The target is the VHS1022 protein.

Target sequence: MFNVQIINARNLAKKGANLVSTAQINNANRETLESVVKLADRAQELYAIVKESEGGEIPANIKSFIRNADNLRKDYSARAIDPAYSRPERATFETLGNDLSVIVRLAAEIK

Starting minibinder sequence: SSSSSAWAKVLERAFFVPINFVLDEGESEEAVEAVYRFYRRVFLSRVGSEEEWRRAVRRVRERLR

Co-folded model of the target and the binder:
């Protein structure tokens, strides 16, 4: 039971770290990078809680994390089709939005 | 400038996230080196200061303890 929670939290933290690298590779602006970094940092904090309890504790802020991640996903998905952004900018938002939908799904597995 | 300083703060935090993860998980020395090399390159491209990079690395190492 709690071994699965450790695996899920680890996968979430790993995906969060990869999201930061993806934002950098795609030349995300500073505000976008800051938002992604904050989310990824929170994912690592959730993982630390789950590891320290050996999978026995569900982090208190998991629902807030999911909401925040999904709000970012919606925002970036909207920008990905917004003609006010350049084609490279839209591609960046699409990539980050896709990564965030994976993050939302991973976080939902932490029960 | 204030813009360069703001970038330095965000990029230090951006560097901490993946380096902390790969070290905590015990990934290969090659993986750790790749993270250092990539984030140094990105940091210098935005901030342009090797001294500020070295300070950022020192602060990150202290936090990793």
């Amino acid at each position: 039971m709690f071994n699965v929670q450790i695996i899920n939290a680890r996968n979430l933290a790993k995906k969060g770290a990869n999201l930061v690298s993806t934002a950098q590779i795609n030349n995300a602006n500073r505000e976008t990078l800051e938002s992604v970094v904050k989310l990824a940092d929170r994912a690592q904090e959730l993982y630390a809680i789950v590891k320290e309890s050996e999978g026995g504790e569900i982090p208190a802020n998991i629902k807030s994390f999911i909401r925040n991640a999904d709000n970012l996903r919606k925002d970036y998905s909207a920008r990905a089709i917004d003609p006010a952004y350049s084609r490279p900018e839209r591609a960046t938002f699409e990539t980050l939005g896709n990564d965030l939908s994976v993050i939302v799904r991973l976080a939902a597995e932490i029960k | 400038s204030s813009s360069s300083s703001a970038w330095a703060k965000v990029l230090e935090r951006a560097f901490f996230v993946p380096i902390n993860f790969v070290l905590d998980e015990g990934e290969s020395e090659e993986a750790v080196e790749a993270v250092y090399r990539f984030y140094r390159r990105v940091f210098l491209s935005r901030v342009g200061s090797e001294e500020e990079w070295r300070r950022a690395v020192r602060r990150v190492r202290e936090r990793l303890r």

All structures and binding outcomes described here come from computational prediction, and none was measured.

## Trial 1: W7D

W7, on the binder's first helix, packed against the target's N29 and R30. Once W7D was made, the binder was predicted to grip the target far more loosely than the starting design, which remained the parent. D7 formed a salt bridge with R30, but the packing disappeared. A charge pair apparently could not replace the broad surface of the indole ring.

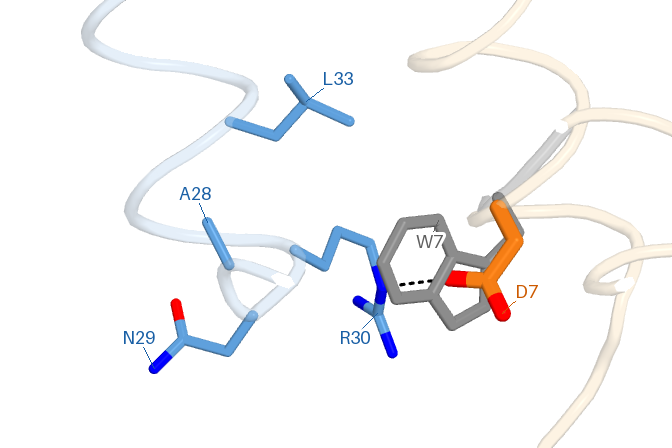
W7D near target A28, N29, R30 and L33, with the old side chain in gray, the new one in orange and target residues in blue. These views use one predicted model apiece and draw its polar contacts as dashes; some don't hold up in repeat predictions, and the text doesn't count them.

## Trial 2: W7F, L11K, R13K

Along helix 1, W7 lay against target N29 and R30, L11 grazed Q24 and L33, and R13 grazed E34, V37 and K38. Following W7F, L11K and R13K, predicted binding was sharply reduced, and the parent was kept. The variant could not be placed reliably on the target. A smaller ring at 7 or a charge near target L33 may have hurt, but the effects could not be separated.

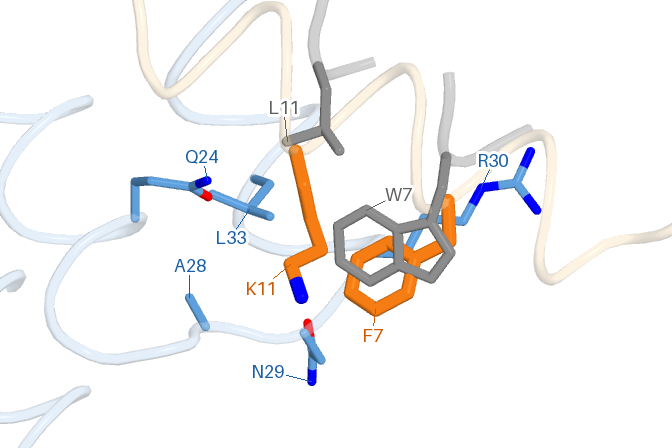
W7F and L11K with target Q24, A28, N29, R30 and L33.

## Trial 3: S3E, W53F

S3, near the binder's N-terminus, only brushed target R30, while W53 in helix 3 had no consistent target contact. The binder with S3E and W53F was predicted to be comparable to the parent and was not carried forward. E3 made a salt bridge with R30, and F53 stayed out of the interface. Binder Y39 lost a hydrogen bond to target S21 and its packing on Q24, which may have offset the new charge pair.

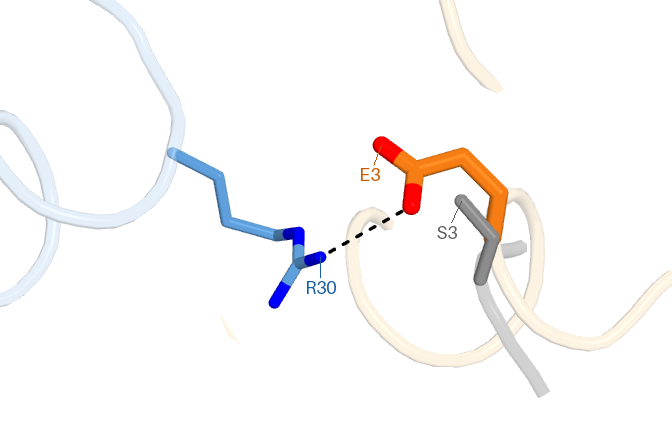
S3E beside target R30.

## Trial 4: S3E, F16Y

In helix 1, S3 made slight contact with target R30, as F16 did with D41. With S3E and F16Y in place, the binder was predicted to hold the target more tightly, and it became the parent. E3 again paired with R30, while Y16 lightly touched D41 and Q44. The salt bridge was a plausible contributor, as was a hydroxyl near polar target residues, but neither substitution was tested alone.

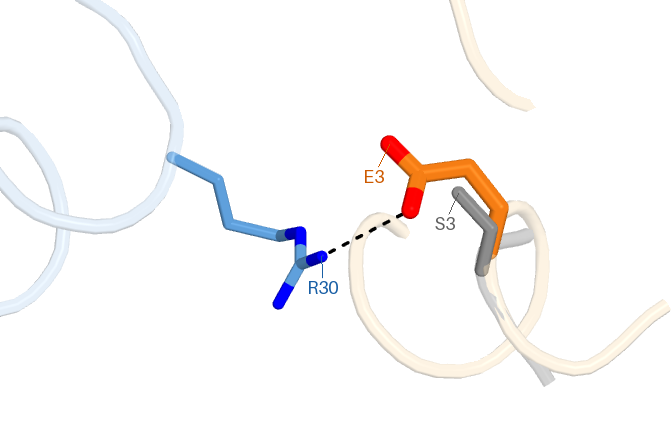
S3E beside target R30.

## Trial 5: V42Q

V42, on the binder's second helix, scarcely reached target Q24. Following V42Q, predicted binding was enhanced, and the variant became the parent. Q42 packed against Q24, and elsewhere binder F21 gained packing on target Y47. Glutamine is longer than valine and ends in an amide, so it probably closed the gap while suiting its polar neighbor.

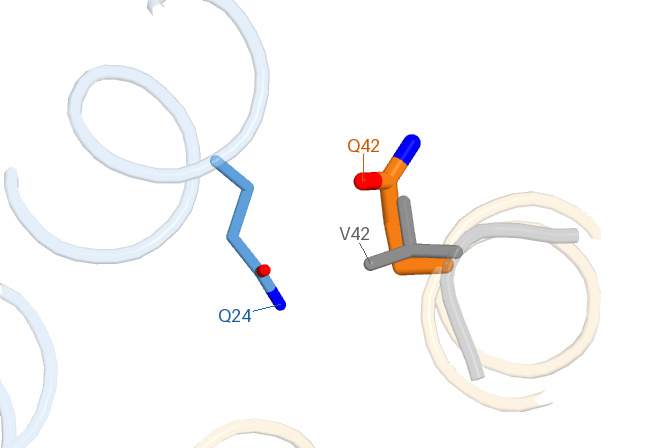
V42Q beside target Q24.

## Trial 6: R13E, Y39Q, R46K

Binder Y39, in helix 2, packed on target V20 and Q24 and hydrogen-bonded to the backbone of S21. R13 brushed target V37, and R46 brushed N27 and A28. The binder with R13E, Y39Q and R46K was a stronger predicted hit and took over as the parent.

Q39 traded the tyrosine's contacts for a hydrogen bond to Q24, E13 still brushed V37, and K46 had no lasting contact. An amide can both donate and accept hydrogen bonds, which may suit Q24, though the gain could only be credited to the set.

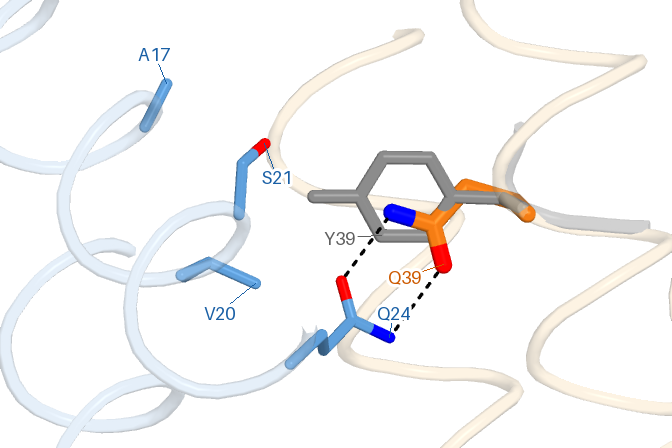
Y39Q with target A17, V20, S21 and Q24.

## Trial 7: P18W, F21Y

In helix 1, P18 lightly touched target A17 and Q44, and F21 packed on A13, K14 and Y47. Once P18W and F21Y were made, the predicted grip was about as tight as before, and the parent stayed.

W18 packed on target A17, N18 and S21, with hydrogen bonds to S21 and the A17 backbone. Y21 kept A13 and K14 but lost Y47. Binder V17 lost its packing on target D41, while binder E13 settled against V37 and D41, bringing like charges together. The gains and losses may have cancelled.

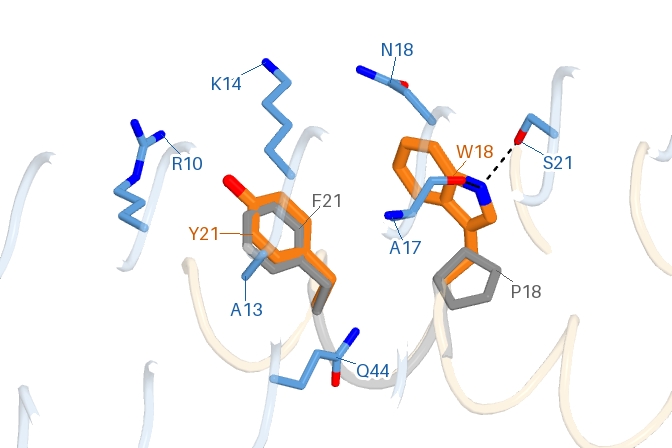
F21Y and P18W with target R10, A13, K14, A17, N18, S21 and Q44.

## Trial 8: F38M

F38, in helix 2, rested on target S21, Q24 and I25. Following F38M, predicted binding was essentially unaltered, and the parent was retained. M38 packed on the same residues, suggesting that this patch needed nonpolar bulk but not necessarily an aromatic ring.

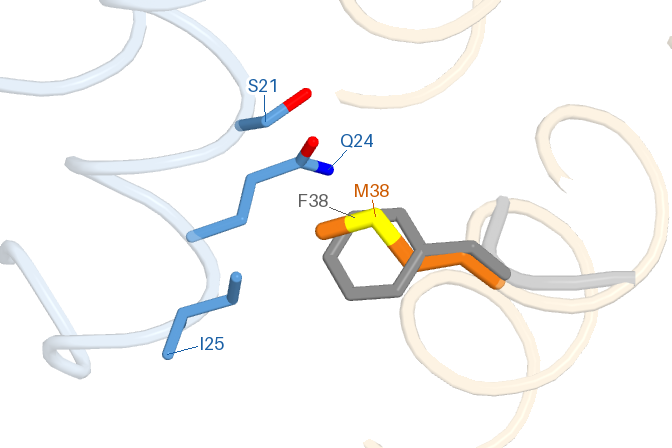
F38M with target S21, Q24 and I25.

## Trial 9: W7Y

The parent's W7 still packed on target N29 and R30. The binder with W7Y was a weaker predicted hit and was set aside. Y7 packed on R30 and hydrogen-bonded to its backbone, but no longer covered N29. As with aspartate, a new polar interaction seemed not to repay the loss of tryptophan's larger surface.

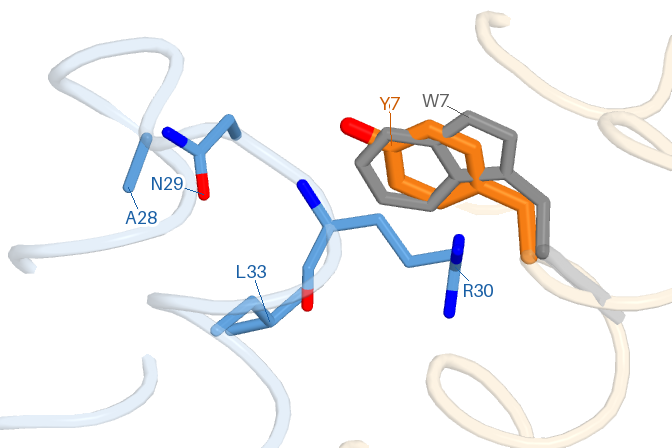
W7Y with target A28, N29, R30 and L33.

## Trial 10: L11V, D24V, Q39E

Binder L11 grazed target Q24 and L33, D24 formed a salt bridge with K51, and Q39 hydrogen-bonded to Q24. Once L11V, D24V and Q39E were made, the predicted grip was far looser, and the parent was kept. No dependable binding arrangement emerged. Valine cannot pair with K51, and glutamate lacks glutamine's hydrogen-bond donor, but either change, or the shorter side chain at 11, could have been responsible.

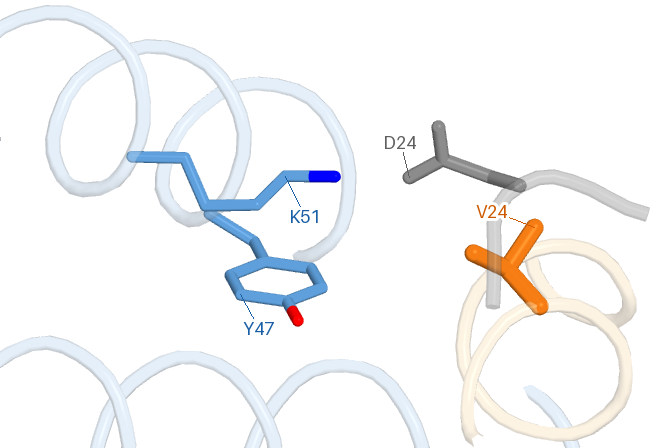
D24V with target Y47 and K51, the variant laid onto the parent's pose.

## Trial 11: V10W, Q39N

Binder V10 nestled against target R30, L33 and E34, and Q39 made its hydrogen bond to Q24. Following V10W and Q39N, predicted binding was greatly reduced, so neither was kept. The binder's position on the target became uncertain. Tryptophan may have been too large for the space valine filled, and asparagine may have been too short to reach Q24.

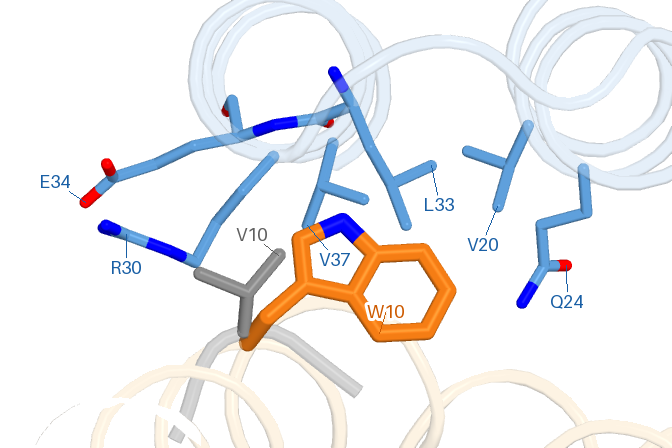
V10W with target V20, Q24, R30, L33, E34 and V37, the variant laid onto the parent's pose.

## Trial 12: A14F, V17I, E25R

On helix 1, A14 lightly touched target V20, Q24, L33 and V37. V17 packed on target A17, A40 and D41, with a backbone hydrogen bond to Q44, while E25 packed on R10 and Y47 and hydrogen-bonded to Y47. The binder with A14F, V17I and E25R was predicted to be a far weaker hit, and the parent stood.

The prediction gave no trustworthy pose. Extra bulk at 14 or 17 could have pushed the helix away, and arginine at 25 could have been repelled by target R10.

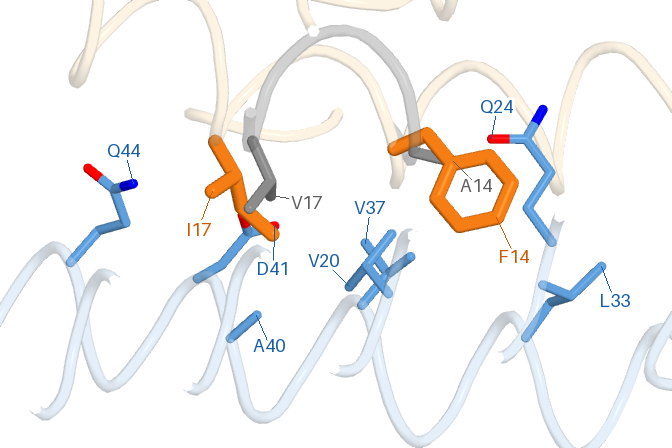
V17I and A14F with target V20, Q24, L33, V37, A40, D41 and Q44.

## Trial 13: V17L, F21P

Binder V17 sat against target A17, A40 and D41 and bonded through its backbone to Q44, while F21 covered A13, K14 and Y47. Once V17L and F21P were made, the binder was predicted to hold on much more loosely, and both were dropped.

L17 packed on A40 and Q44 without the hydrogen bond, and P21 made no stable contact. Binder E25 lost its hold on target Y47, V10 lost its packing on R30, and E13 came close to the like-charged D41. Proline removes both the aromatic ring and a backbone hydrogen-bond donor, so it may have distorted the helix, although leucine's share was unknown.

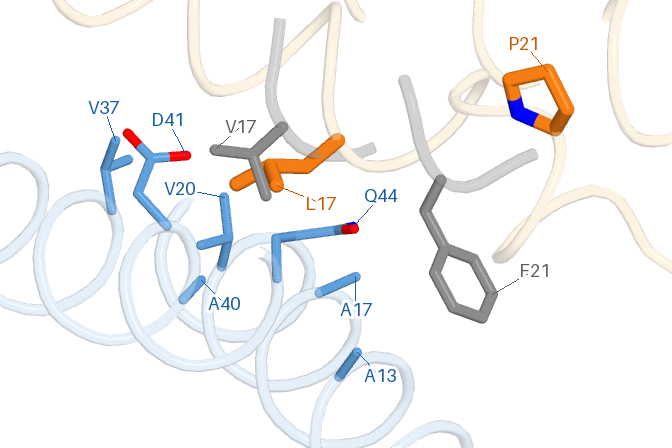
V17L and F21P with target A13, A17, V20, V37, A40, D41 and Q44.

## Trial 14: L11A, A14T

Binder L11 and A14 both brushed target Q24 and L33, and A14 also brushed V20 and V37. Following L11A and A14T, predicted binding fell steeply, and the parent was retained. The variant had no reliable placement, and such light contacts did not explain so large a loss. Leucine may have supported the binder's fold, or the branched threonine may have crowded a close approach between helices.

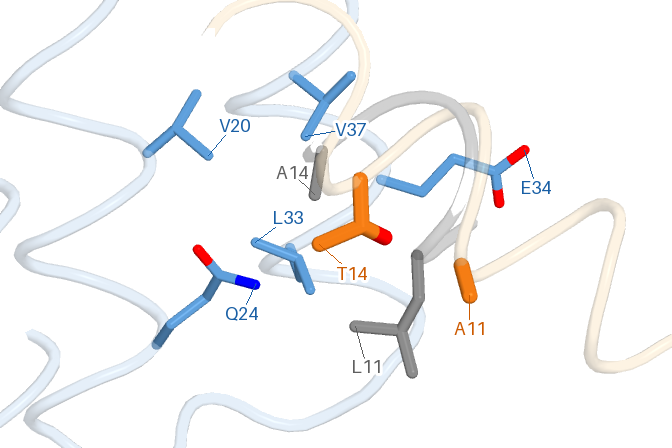
A14T and L11A with target V20, Q24, L33, E34 and V37, the variant laid onto the parent's pose.

## Trial 15: N20D

N20, in helix 1, hydrogen-bonded to target Q44. The binder with N20D was a comparable predicted hit and did not replace the parent. D20 only grazed Q44, suggesting that this hydrogen bond contributed little.

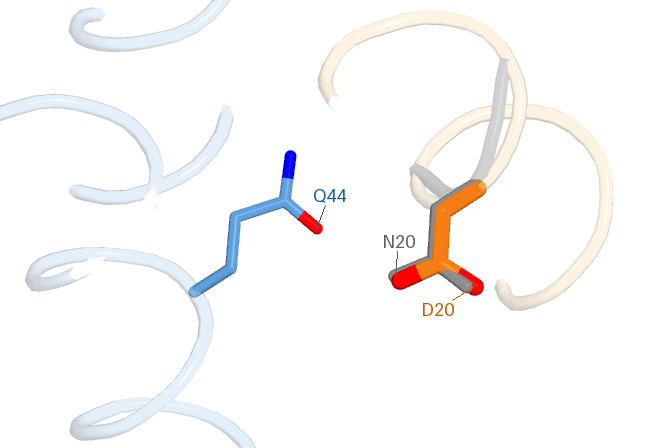
N20D beside target Q44.

## Trial 16: K9E, I19L, R41E

None of binder K9, I19 or R41 touched the target consistently. Once K9E, I19L and R41E were made, the predicted grip was about the same, and the parent was kept. The new side chains also stayed clear of the target, which probably explained why even charge reversals were tolerated. Binder V17 lost its packing on target A17 at no evident cost.

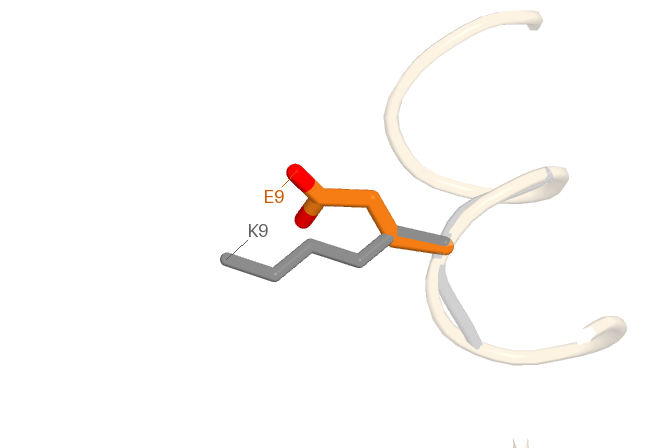
K9E, with no target residue close enough to be drawn.

## What the predictions favor

The best design came from trial 6 and carried S3E, R13E, F16Y, Y39Q, V42Q and R46K. It was predicted to bind far better than the starting design, with a confidently modelled interface.

Final sequence: SSESSAWAKVLEEAFYVPINFVLDEGESEEAVEAVYRFQRRQFLSKVGSEEEWRRAVRRVRERLR

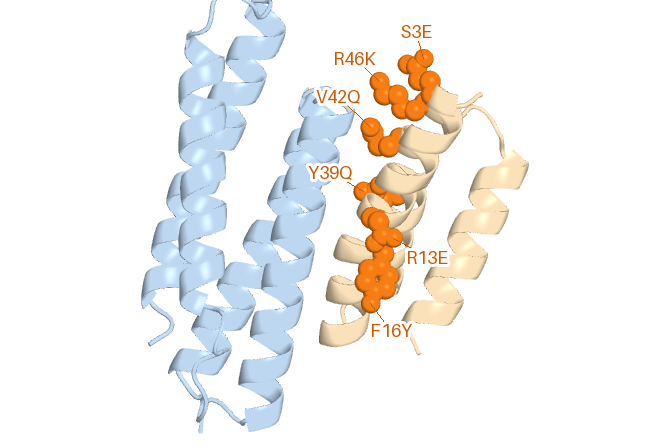
The final complex, with the target in pale blue, the binder in pale orange and side chains that differ from the start as orange spheres.

Helix 1 carried most of the interface. The predictions favored tryptophan at binder position 7 against target N29 and R30, with A6 and a compact V10 beside it. Further along, they favored keeping A14 small, V17 against target A40, and an aromatic ring at 21 over A13 and K14. Acidic D24 and E25 suited the target's K51, R10 and Y47. Apart from position 7, these preferences rested on modelled contacts and combined substitutions.

On helix 2, the predictions favored glutamines around target Q24, most clearly at binder position 42, where the gain was isolated, and more tentatively at 39. Position 38 accepted phenylalanine or methionine against target I25. Positions 9, 19, 20 and 41 tolerated the changes tried.

The predictions argued against shrinking W7, even in exchange for a salt bridge or hydrogen bond. They also disfavored combinations that enlarged positions 10, 14 or 17, replaced L11, put proline at 21, or removed the negative charge at 24 or 25.